# Editing a minibinder against the NUDIX enzyme YjhB

The surface this binder covers is a largely charged helix with an exposed methionine, flanked by loops and a short helix near the start of the chain. It belongs to YjhB, a NUDIX-family ADP-ribose pyrophosphatase from Eubacteriales.

Target sequence: MKIDDYIELYKKGGYIKEMRKHVGHAPIMTCACGVIIENDKGEILLQKRQDNGCWAIIGGGMEMGETFEETIRRETMEESGLSLGKLEVFQLYSGKDRIIEYPNGDICFGPGIVFITREYEGDIVNDPEEVMEHKFFKKNELPENLNEYDKRIILEWAERQ

The starting minibinder, 81 residues long: MTAEQEEEMRRLFEEVDLLMVKFKGLDPEFKRAFRRFMRNGYKDAKKGKLDADEFLEELREFLEEAEEMAEEAEEEEEEER

In silico complex, binder last:
């Protein structure tokens, strides 16, 4: 079986979904991408996750064959309907803090990259299977219920000028 | 989709993304149509129902239309000056 055949095999339903058929809730290693989207007022776009009701940045897992930017453009379109312009690297995240337990019991080790941009376009459209709502927040008015695994990222953004 | 078709899809998608941001005057209905088209494409791919050749053809048409609309928007701005 060629490499392209493996890529095609896992794309129908997503890499993580296919792996869960084999390992259940056990930890799997992934690569994650996120994006900090700022508006002209310097506010951050957060989304309230359907699975736990906490506010998080837009992001998700890399699919087989994607680049980091391709991953985040796809996730942003799926979750918010927004188009993104030029992306810059905000920070790389790894280590123990990137071991994530989801509400359904799934565990991932998801080191990854977070981009930042002020270049976006479109009217926000929620993906109701994954997102309850989107909202821009001021640095000094962040919600109390930040997603545990994004909290460090969001607070680091709030501390930068 | 084959690996080559998916690579082309991702390239074309990025091109449309960048055009939509660069030319903020693009028609809102065009942007909504593109967003629906991409989301439907992702949905169909997850179900194993995506017609790759047709999807790519439509994506190329979206890019061509976006480029044409961007050129028309620039011409209208110049005429109004």
């Amino acid at each position: 079986m060629k490499i392209d055949d493996y890529i095609e095999l896992y794309k129908k339903g997503g890499y993580i979904k296919e792996m869960r058929k084999h390992v259940g809730h056990a930890p799997i290693m992934t690569c994650a991408c996120g994006v900090i989207i700022e508006n002209d007022k310097g506010e951050i776009l957060l989304q309230k996750r359907q699975d736990n009701g906490c506010w998080a940045i837009i992001g998700g897992g890399m699919e087989m064959g994607e680049t980091f930017e391709e991953t985040i453009r796809r996730e942003t379109m799926e979750e918010s309907g927004l188009s993104l312009g030029k992306l810059e690297v905000f920070q790389l995240y790894s280590g123990k803090d990137r071991i994530i337990e989801y509400p359904n019991g799934d565990i991932c080790f998801g080191p990854g990259i977070v981009f930042i941009t002020r270049e976006y376009e479109g009217d926000i459209v929620n993906d109701p299977e994954e997102v309850m709502e989107h909202k821009f927040f001021k640095k000094n008015e962040l919600p109390e219920n930040l997603n545990e695994y994004d909290k460090r990222i969001i607070l680091e953004w709030a501390e930068r000028q | 989709m084959t690996a080559e078709q998916e690579e082309e899809m991702r390239r074309l998608f990025e091109e449309v993304d960048l055009l939509m941001v660069k030319f903020k005057g693009l028609d809102p209905e065009f942007k909504r149509a593109f967003r629906r088209f991409m989301r439907n494409g992702y949905k169909d791919a997850k179900k194993g129902k995506l017609d790759a050749d047709e999807f790519l053809e439509e994506l190329r048409e979206f890019l061509e239309e976006a480029e044409e609309m961007a050129e028309e928007a620039e011409e209208e701005e110049e005429e109004e000056r």

Every structure and every effect on binding described here comes from computation, not experiment. Each round edits the best design so far, and edits always refer to the binder.

## Round 1: p.Ala45Leu + p.Lys46Leu

Were the binder to take on p.Ala45Leu + p.Lys46Leu, the predicted result would be a large loss of binding. Both original residues sit on helix 2 and only graze the target's loop around Lys12. The variant cannot be placed reliably on the target, and such light contacts do not explain why.

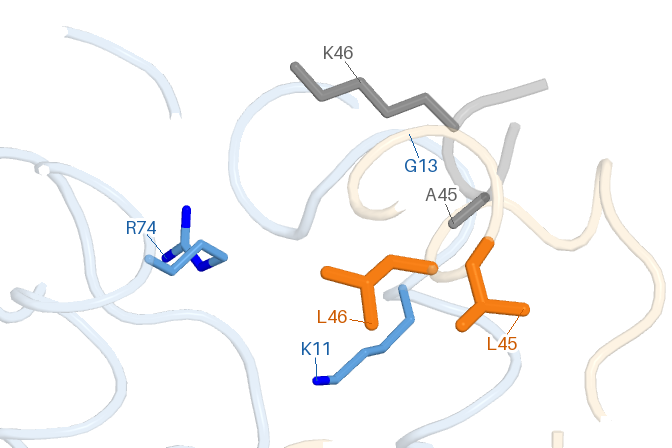
The p.Ala45Leu + p.Lys46Leu variant is laid onto the earlier pose, with old side chains gray, new ones orange, and target Lys11, Gly13 and Arg74 blue. Each close-up shows one of several predicted models, with close polar atoms joined by dashes; the text goes by what most predictions agree on, which may be fewer bonds.

## Round 2: p.Asp17Tyr + p.Val21Thr

Scoring places p.Asp17Tyr + p.Val21Thr far below the starting design in predicted binding. On binder helix 1, Asp17 forms a salt bridge with target Arg73 and a hydrogen bond with Ser83, while binder Val21 nestles against target residues 83–85, Glu119 and Tyr120. No convincing complex emerges, perhaps because tyrosine removes the charge pair and threonine makes a snug contact polar.

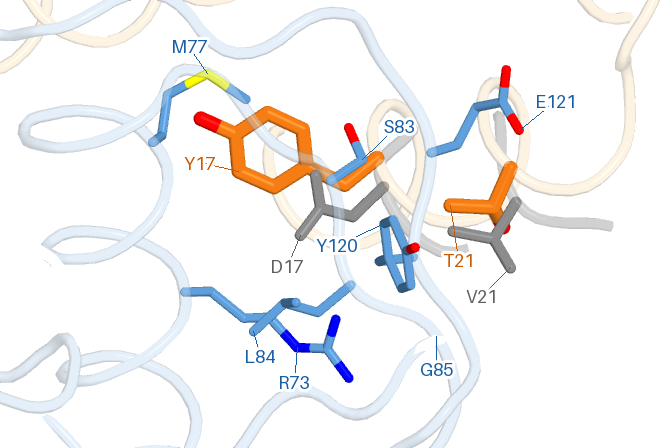
Overlaid on the earlier pose, p.Asp17Tyr + p.Val21Thr appears beside target Arg73, Ser83 and Tyr120.

## Round 3: p.Glu4Ala + p.Val21Ala + p.Lys46Arg + p.Glu80Arg

Calculations indicate that this set strongly disfavors complex formation. Binder Glu4 and Glu80 have no lasting target contacts and Lys46 is peripheral, so shrinking the well-packed Val21 is the likeliest cause, though there is no dependable structure to check.

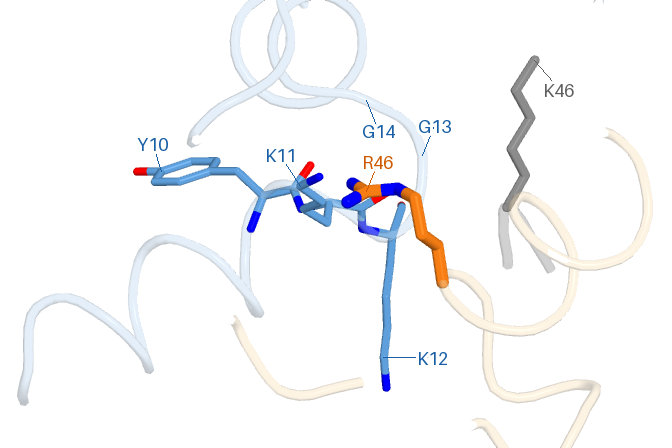
The p.Lys46Arg edit is superimposed on the earlier pose near target Lys11, Lys12 and Gly13.

## Round 4: p.Met9Lys

With p.Met9Lys, the binder would be expected to bind far better, and the edit is carried forward. On helix 1, Met9 has no stable partner, whereas the new lysine lies near target Lys11, a like charge that cannot explain the gain.

The benefit may be indirect. Binder Glu14 gains a salt bridge to target Arg73, and binder Arg35 settles against target Val125. Meanwhile, hydrogen bonds to the target backbone at Gly65 and Leu84 disappear, as does binder Val21's contact with target Ser83.

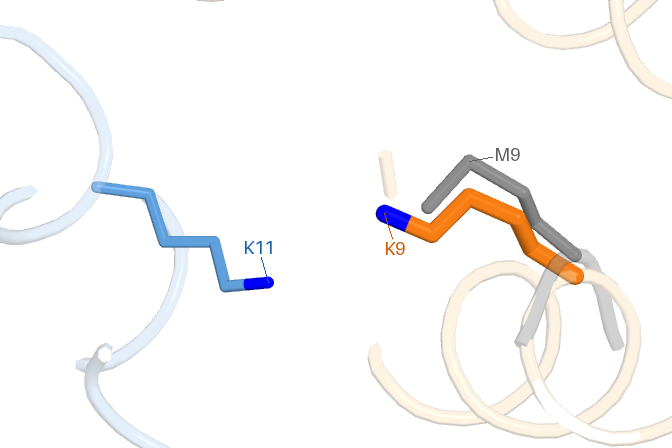
The p.Met9Lys edit is shown with target Lys11.

## Round 5: p.Asp17Thr + p.Met20Phe

In modelled binding, p.Asp17Thr + p.Met20Phe falls far below the best design so far. Both original residues touch target Ser83. Threonine cannot replace aspartate's salt bridge to target Arg73, and a rigid ring may crowd the loop, but the variant's placement is too uncertain to tell.

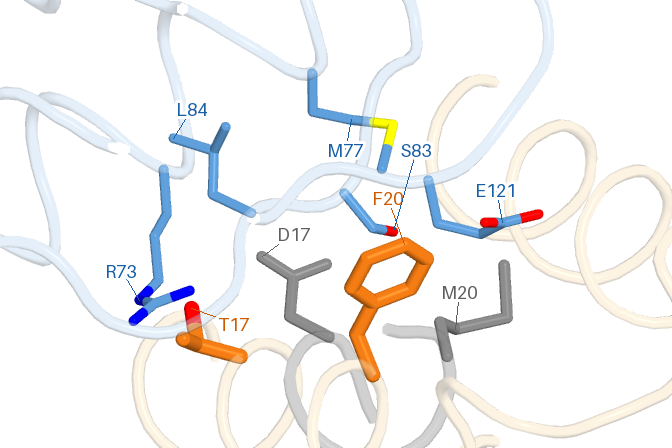
Mapped onto the earlier pose, p.Asp17Thr + p.Met20Phe sits near target Arg73, Ser83 and Glu121.

## Round 6: p.Ala3Tyr + p.Arg10His + p.Met20Ile + p.Leu26Met

These edits are calculated to favor complex formation, and all four are kept. On binder helix 1, Tyr3 rests on target Ile7 and hydrogen-bonds through its backbone to Asp4, residues that alanine only brushed. Binder His10 still touches target Glu70, giving up arginine's salt bridge but also its repulsion with target Lys11.

Binder Ile20 keeps target Ser83 and adds Glu121, while Met26, in a binder loop, stays out of the interface. Broader packing plausibly helps, though no single edit can take the credit.

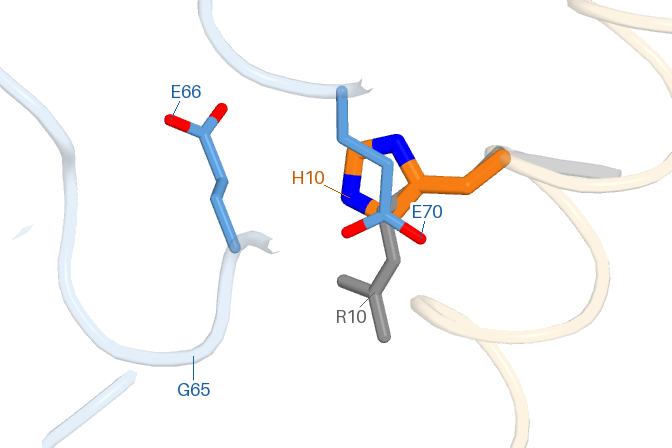
The p.Arg10His edit appears with target Gly65, Glu66 and Glu70.

## Round 7: p.Glu14Arg + p.Lys31Met + p.Arg35Tyr + p.Arg39Glu

Adopting this set would bring a large predicted loss of binding. Binder Glu14 and Lys31 pair with target Arg73 and Glu121, respectively. The two arginines on helix 2 lie against target Met77 and Val125 and donate hydrogen bonds to the target backbone. Reversing two charges and removing two others probably dismantles this network, and no clear binding mode remains.

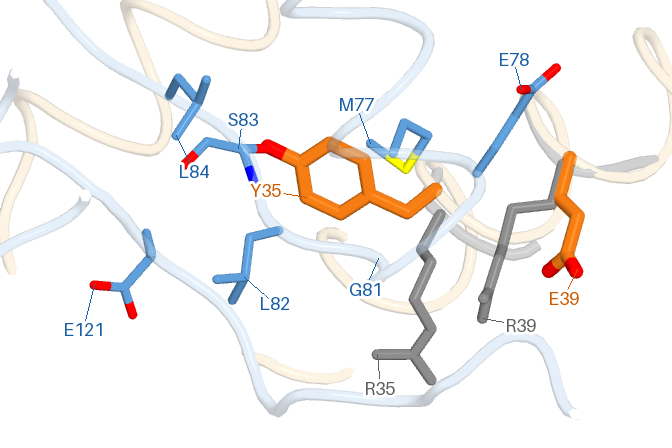
The p.Arg35Tyr + p.Arg39Glu edits are overlaid on the earlier pose near target Met77, Glu78 and Gly81.

## Round 8: p.His10Ser + p.Asp17Glu + p.Ile20Val + p.Met38Ile

This combination ranks far below the best design so far in predicted binding. The replaced residues touch target Glu70, Arg73, Ser83, Glu121 and Met77. Glutamate preserves the charge at binder position 17 but adds length, while the other edits shorten reach. Poorer fit is plausible, although no trustworthy complex is available to show it.

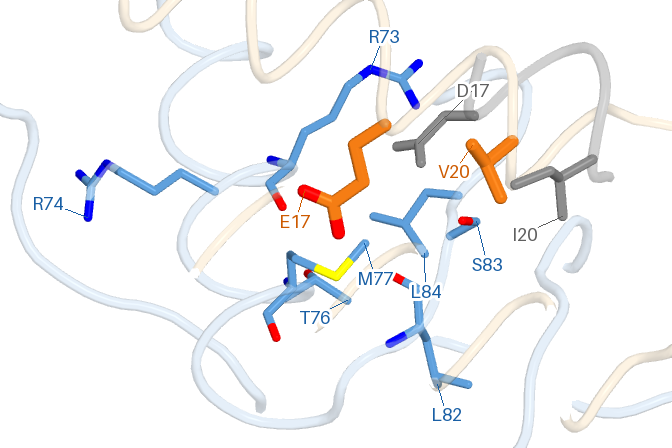
Set on the earlier pose, p.Asp17Glu + p.Ile20Val is drawn with target Arg73, Met77 and Ser83.

## Round 9: p.Glu6Asp + p.Phe13Tyr + p.Glu14Pro + p.Met38Phe

Calculations suggest that these changes weigh heavily against complex formation. Binder Glu6 and Glu14 form salt bridges with target Lys11 and Arg73, and binder Phe13 and Met38 press on target Met77. The variant finds no settled position. Proline is a natural suspect, since it removes a charge pair and tends to break helices.

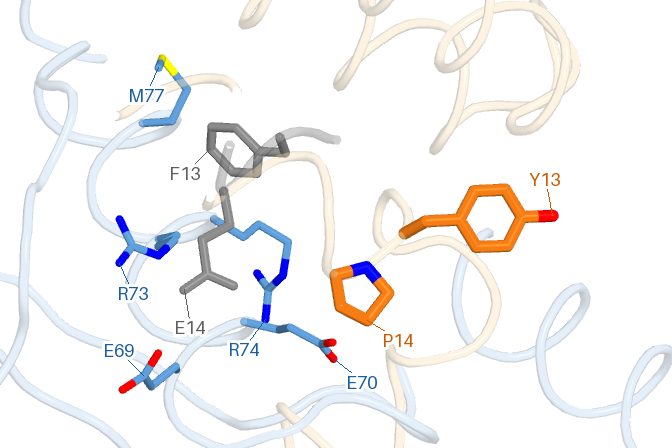
The p.Phe13Tyr + p.Glu14Pro edits are laid over the earlier pose beside target Glu69, Arg73 and Met77.

## Round 10: p.Lys24His + p.Tyr42Glu

Were p.Lys24His + p.Tyr42Glu introduced, predicted binding would drop sharply. From a binder loop, Lys24 pairs with target Glu121 and hydrogen-bonds to the backbone of Tyr120. On helix 2, binder Tyr42 covers target Arg74, Met77 and Glu78. The new arrangement is uncertain, but histidine probably loses the salt bridge, and glutamate would put an acid beside target Glu78.

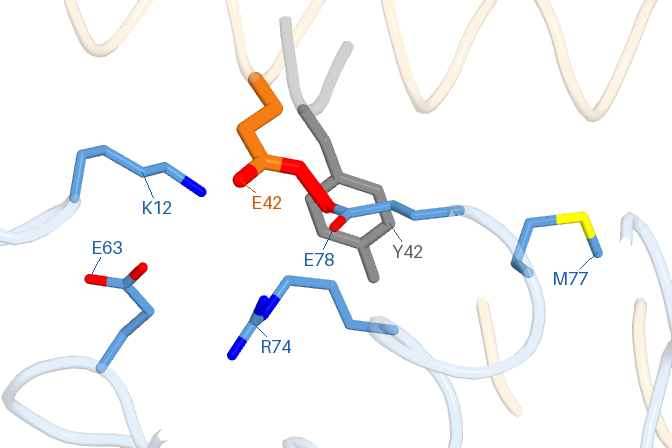
The p.Tyr42Glu edit is shown with target Arg74, Met77 and Glu78.

## Round 11: p.Glu7Lys + p.Phe23Tyr

Scoring puts p.Glu7Lys + p.Phe23Tyr above the best design so far in predicted binding, and both edits are carried forward. On helix 1, Glu7 has no regular partner, but Lys7 forms a salt bridge with target Glu70. Binder loop position 23 makes no lasting contact with either ring, so the charge pair is the likelier contributor, though it is not tested alone.

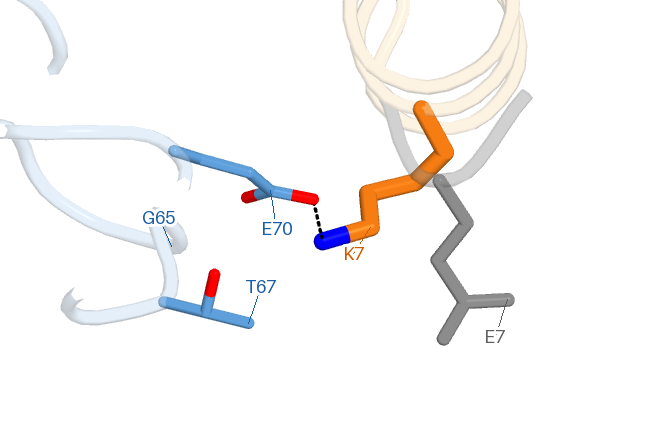
The p.Glu7Lys edit appears beside target Gly65, Thr67 and Glu70.

## Round 12: p.Phe13Tyr

By calculation, p.Phe13Tyr disfavors complex formation. The ring still lies on target Arg73 and Met77 and even adds a hydrogen bond to the Arg73 backbone. However, binder Lys7 loses its salt bridge to target Glu70, and binder His10 leaves target Glu66. Accommodating the hydroxyl may shift helix 1 at a net cost.

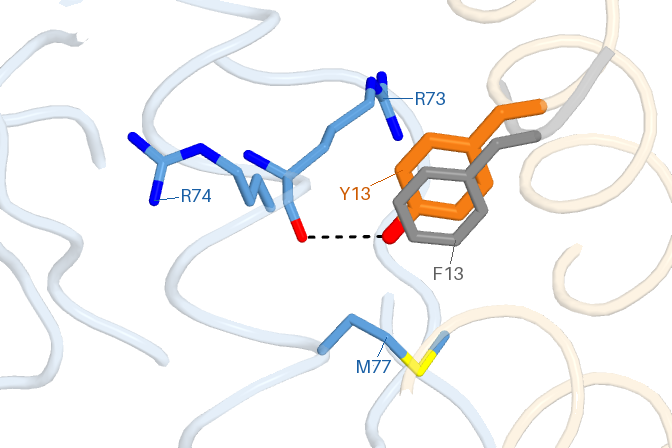
The p.Phe13Tyr edit is drawn with target Arg73, Arg74 and Met77.

## Round 13: p.Lys7Glu + p.Phe13Lys + p.Val21Arg + p.Lys31Val

A binder carrying these edits would be expected to bind far more weakly. They remove the salt-bridge partners of target Glu70 and Glu121 and put long, charged side chains at two nonpolar packing positions, one beside target Arg73. Any of these could account for the lack of a credible complex.

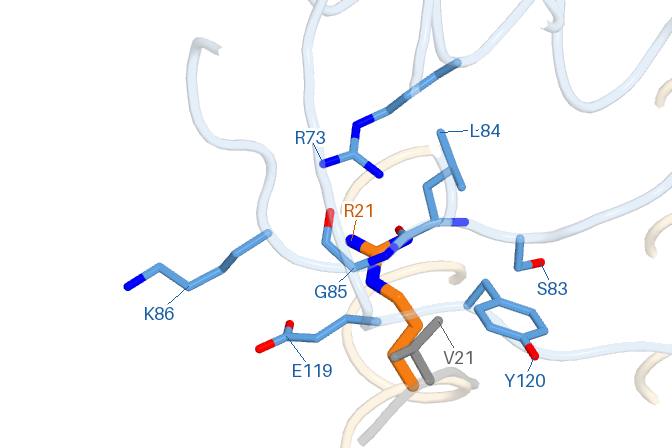
The p.Val21Arg edit is superimposed on the earlier pose near target Ser83, Gly85, Glu119 and Tyr120.

## Round 14: p.Met1Phe + p.Phe13Leu + p.Ile20Val + p.Lys46Ser

Computed binding places this set below the best design so far. Binder Leu13 keeps target Arg73 but, unlike phenylalanine, misses Met77, and binder Glu14 loses its salt bridge. Binder Phe1 gains a backbone hydrogen bond to target Lys11, while binder Val20 retains isoleucine's partners and Ser46 stays peripheral. The missing ring at position 13 may therefore matter most.

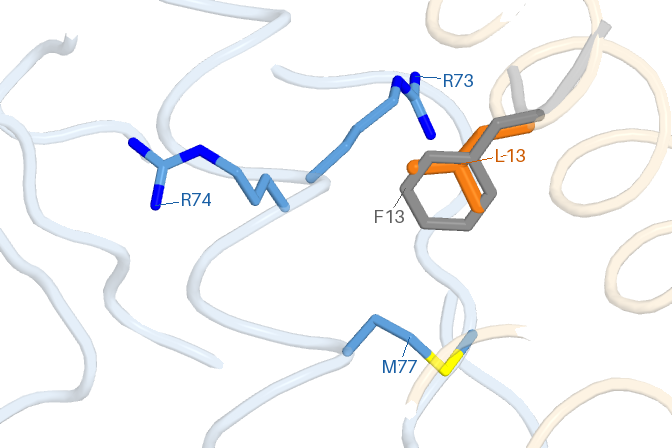
The p.Phe13Leu edit appears with target Arg73, Arg74 and Met77.

## Round 15: p.Glu76Ala

Calculations indicate that p.Glu76Ala is about neutral toward complex formation, and it is not kept. Neither side chain at this helix 3 position engages the target consistently.

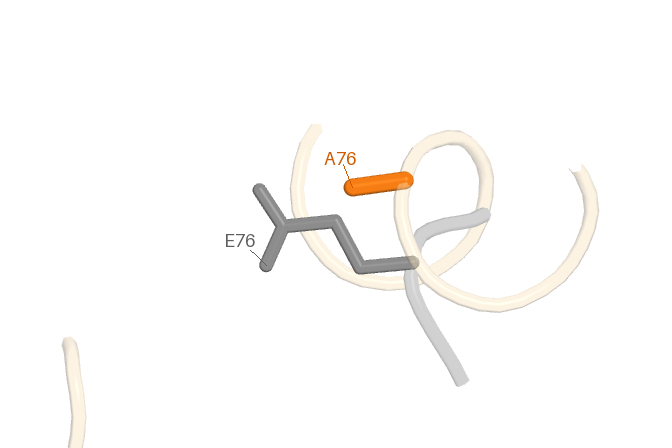
The p.Glu76Ala edit is shown with no target residue close enough to draw.

## Round 16: p.Tyr3His + p.Asp17His + p.Ile20Thr + p.Arg35Ile

Were the binder to take on this set, a large loss of binding is predicted. The original residues span the site, from target Ile7 through Arg73 and Ser83 to Val125. Losing binder Asp17's salt bridge may again contribute, but without a reliable complex or separate tests, the cause stays open.

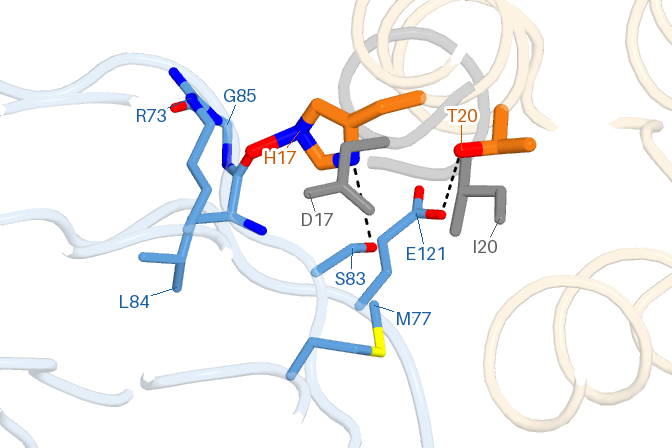
Overlaid on the earlier pose, p.Asp17His + p.Ile20Thr lies near target Arg73, Ser83 and Glu121.

## The best design

The overall best comes from round 11 and carries p.Ala3Tyr + p.Glu7Lys + p.Met9Lys + p.Arg10His + p.Met20Ile + p.Phe23Tyr + p.Leu26Met. Its interface is confidently modelled, and its predicted binding is far better than the starting design's.

Final sequence: MTYEQEKEKHRLFEEVDLLIVKYKGMDPEFKRAFRRFMRNGYKDAKKGKLDADEFLEELREFLEEAEEMAEEAEEEEEEER

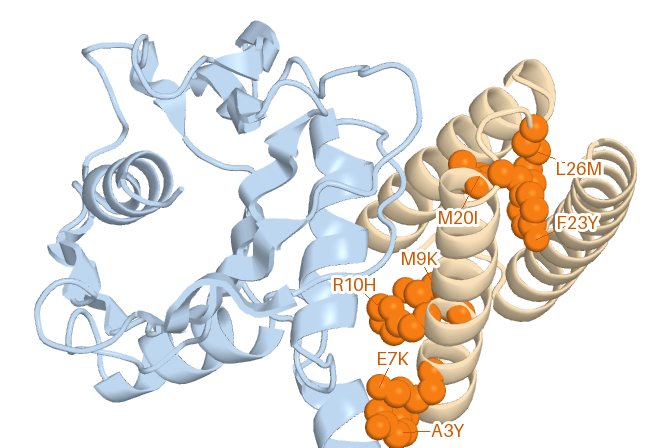
The whole final complex shows the target in pale blue, the binder in pale orange, and side chains that differ from the start as orange spheres.

## What this target wants from a binder

The predictions favor nonpolar packing around target Met77, supplied by binder Phe13, Phe34, Met38 and Tyr42. At position 13, phenylalanine outperforms tyrosine in a direct comparison. Against the target's loops, the favored binder uses aliphatic Leu18, Ile20 and a compact Val21.

Matched charges surround this packing. Binder Glu14 and Asp17 meet target Arg73, binder Lys7 meets target Glu70, and binder Lys24 and Lys31 meet target Glu121. Binder Arg35 and Arg39 hydrogen-bond to the target backbone, while Tyr3 and His10 extend helix 1's footprint. Lysine at binder position 9 is strongly favored, for reasons its own contact leaves unexplained.

The predictions argue against reversing those paired charges, placing proline in helix 1, or making the packing positions charged. Every variant that replaces binder Asp17 or Val21 fares far worse, although always alongside other edits, so both are best left in place.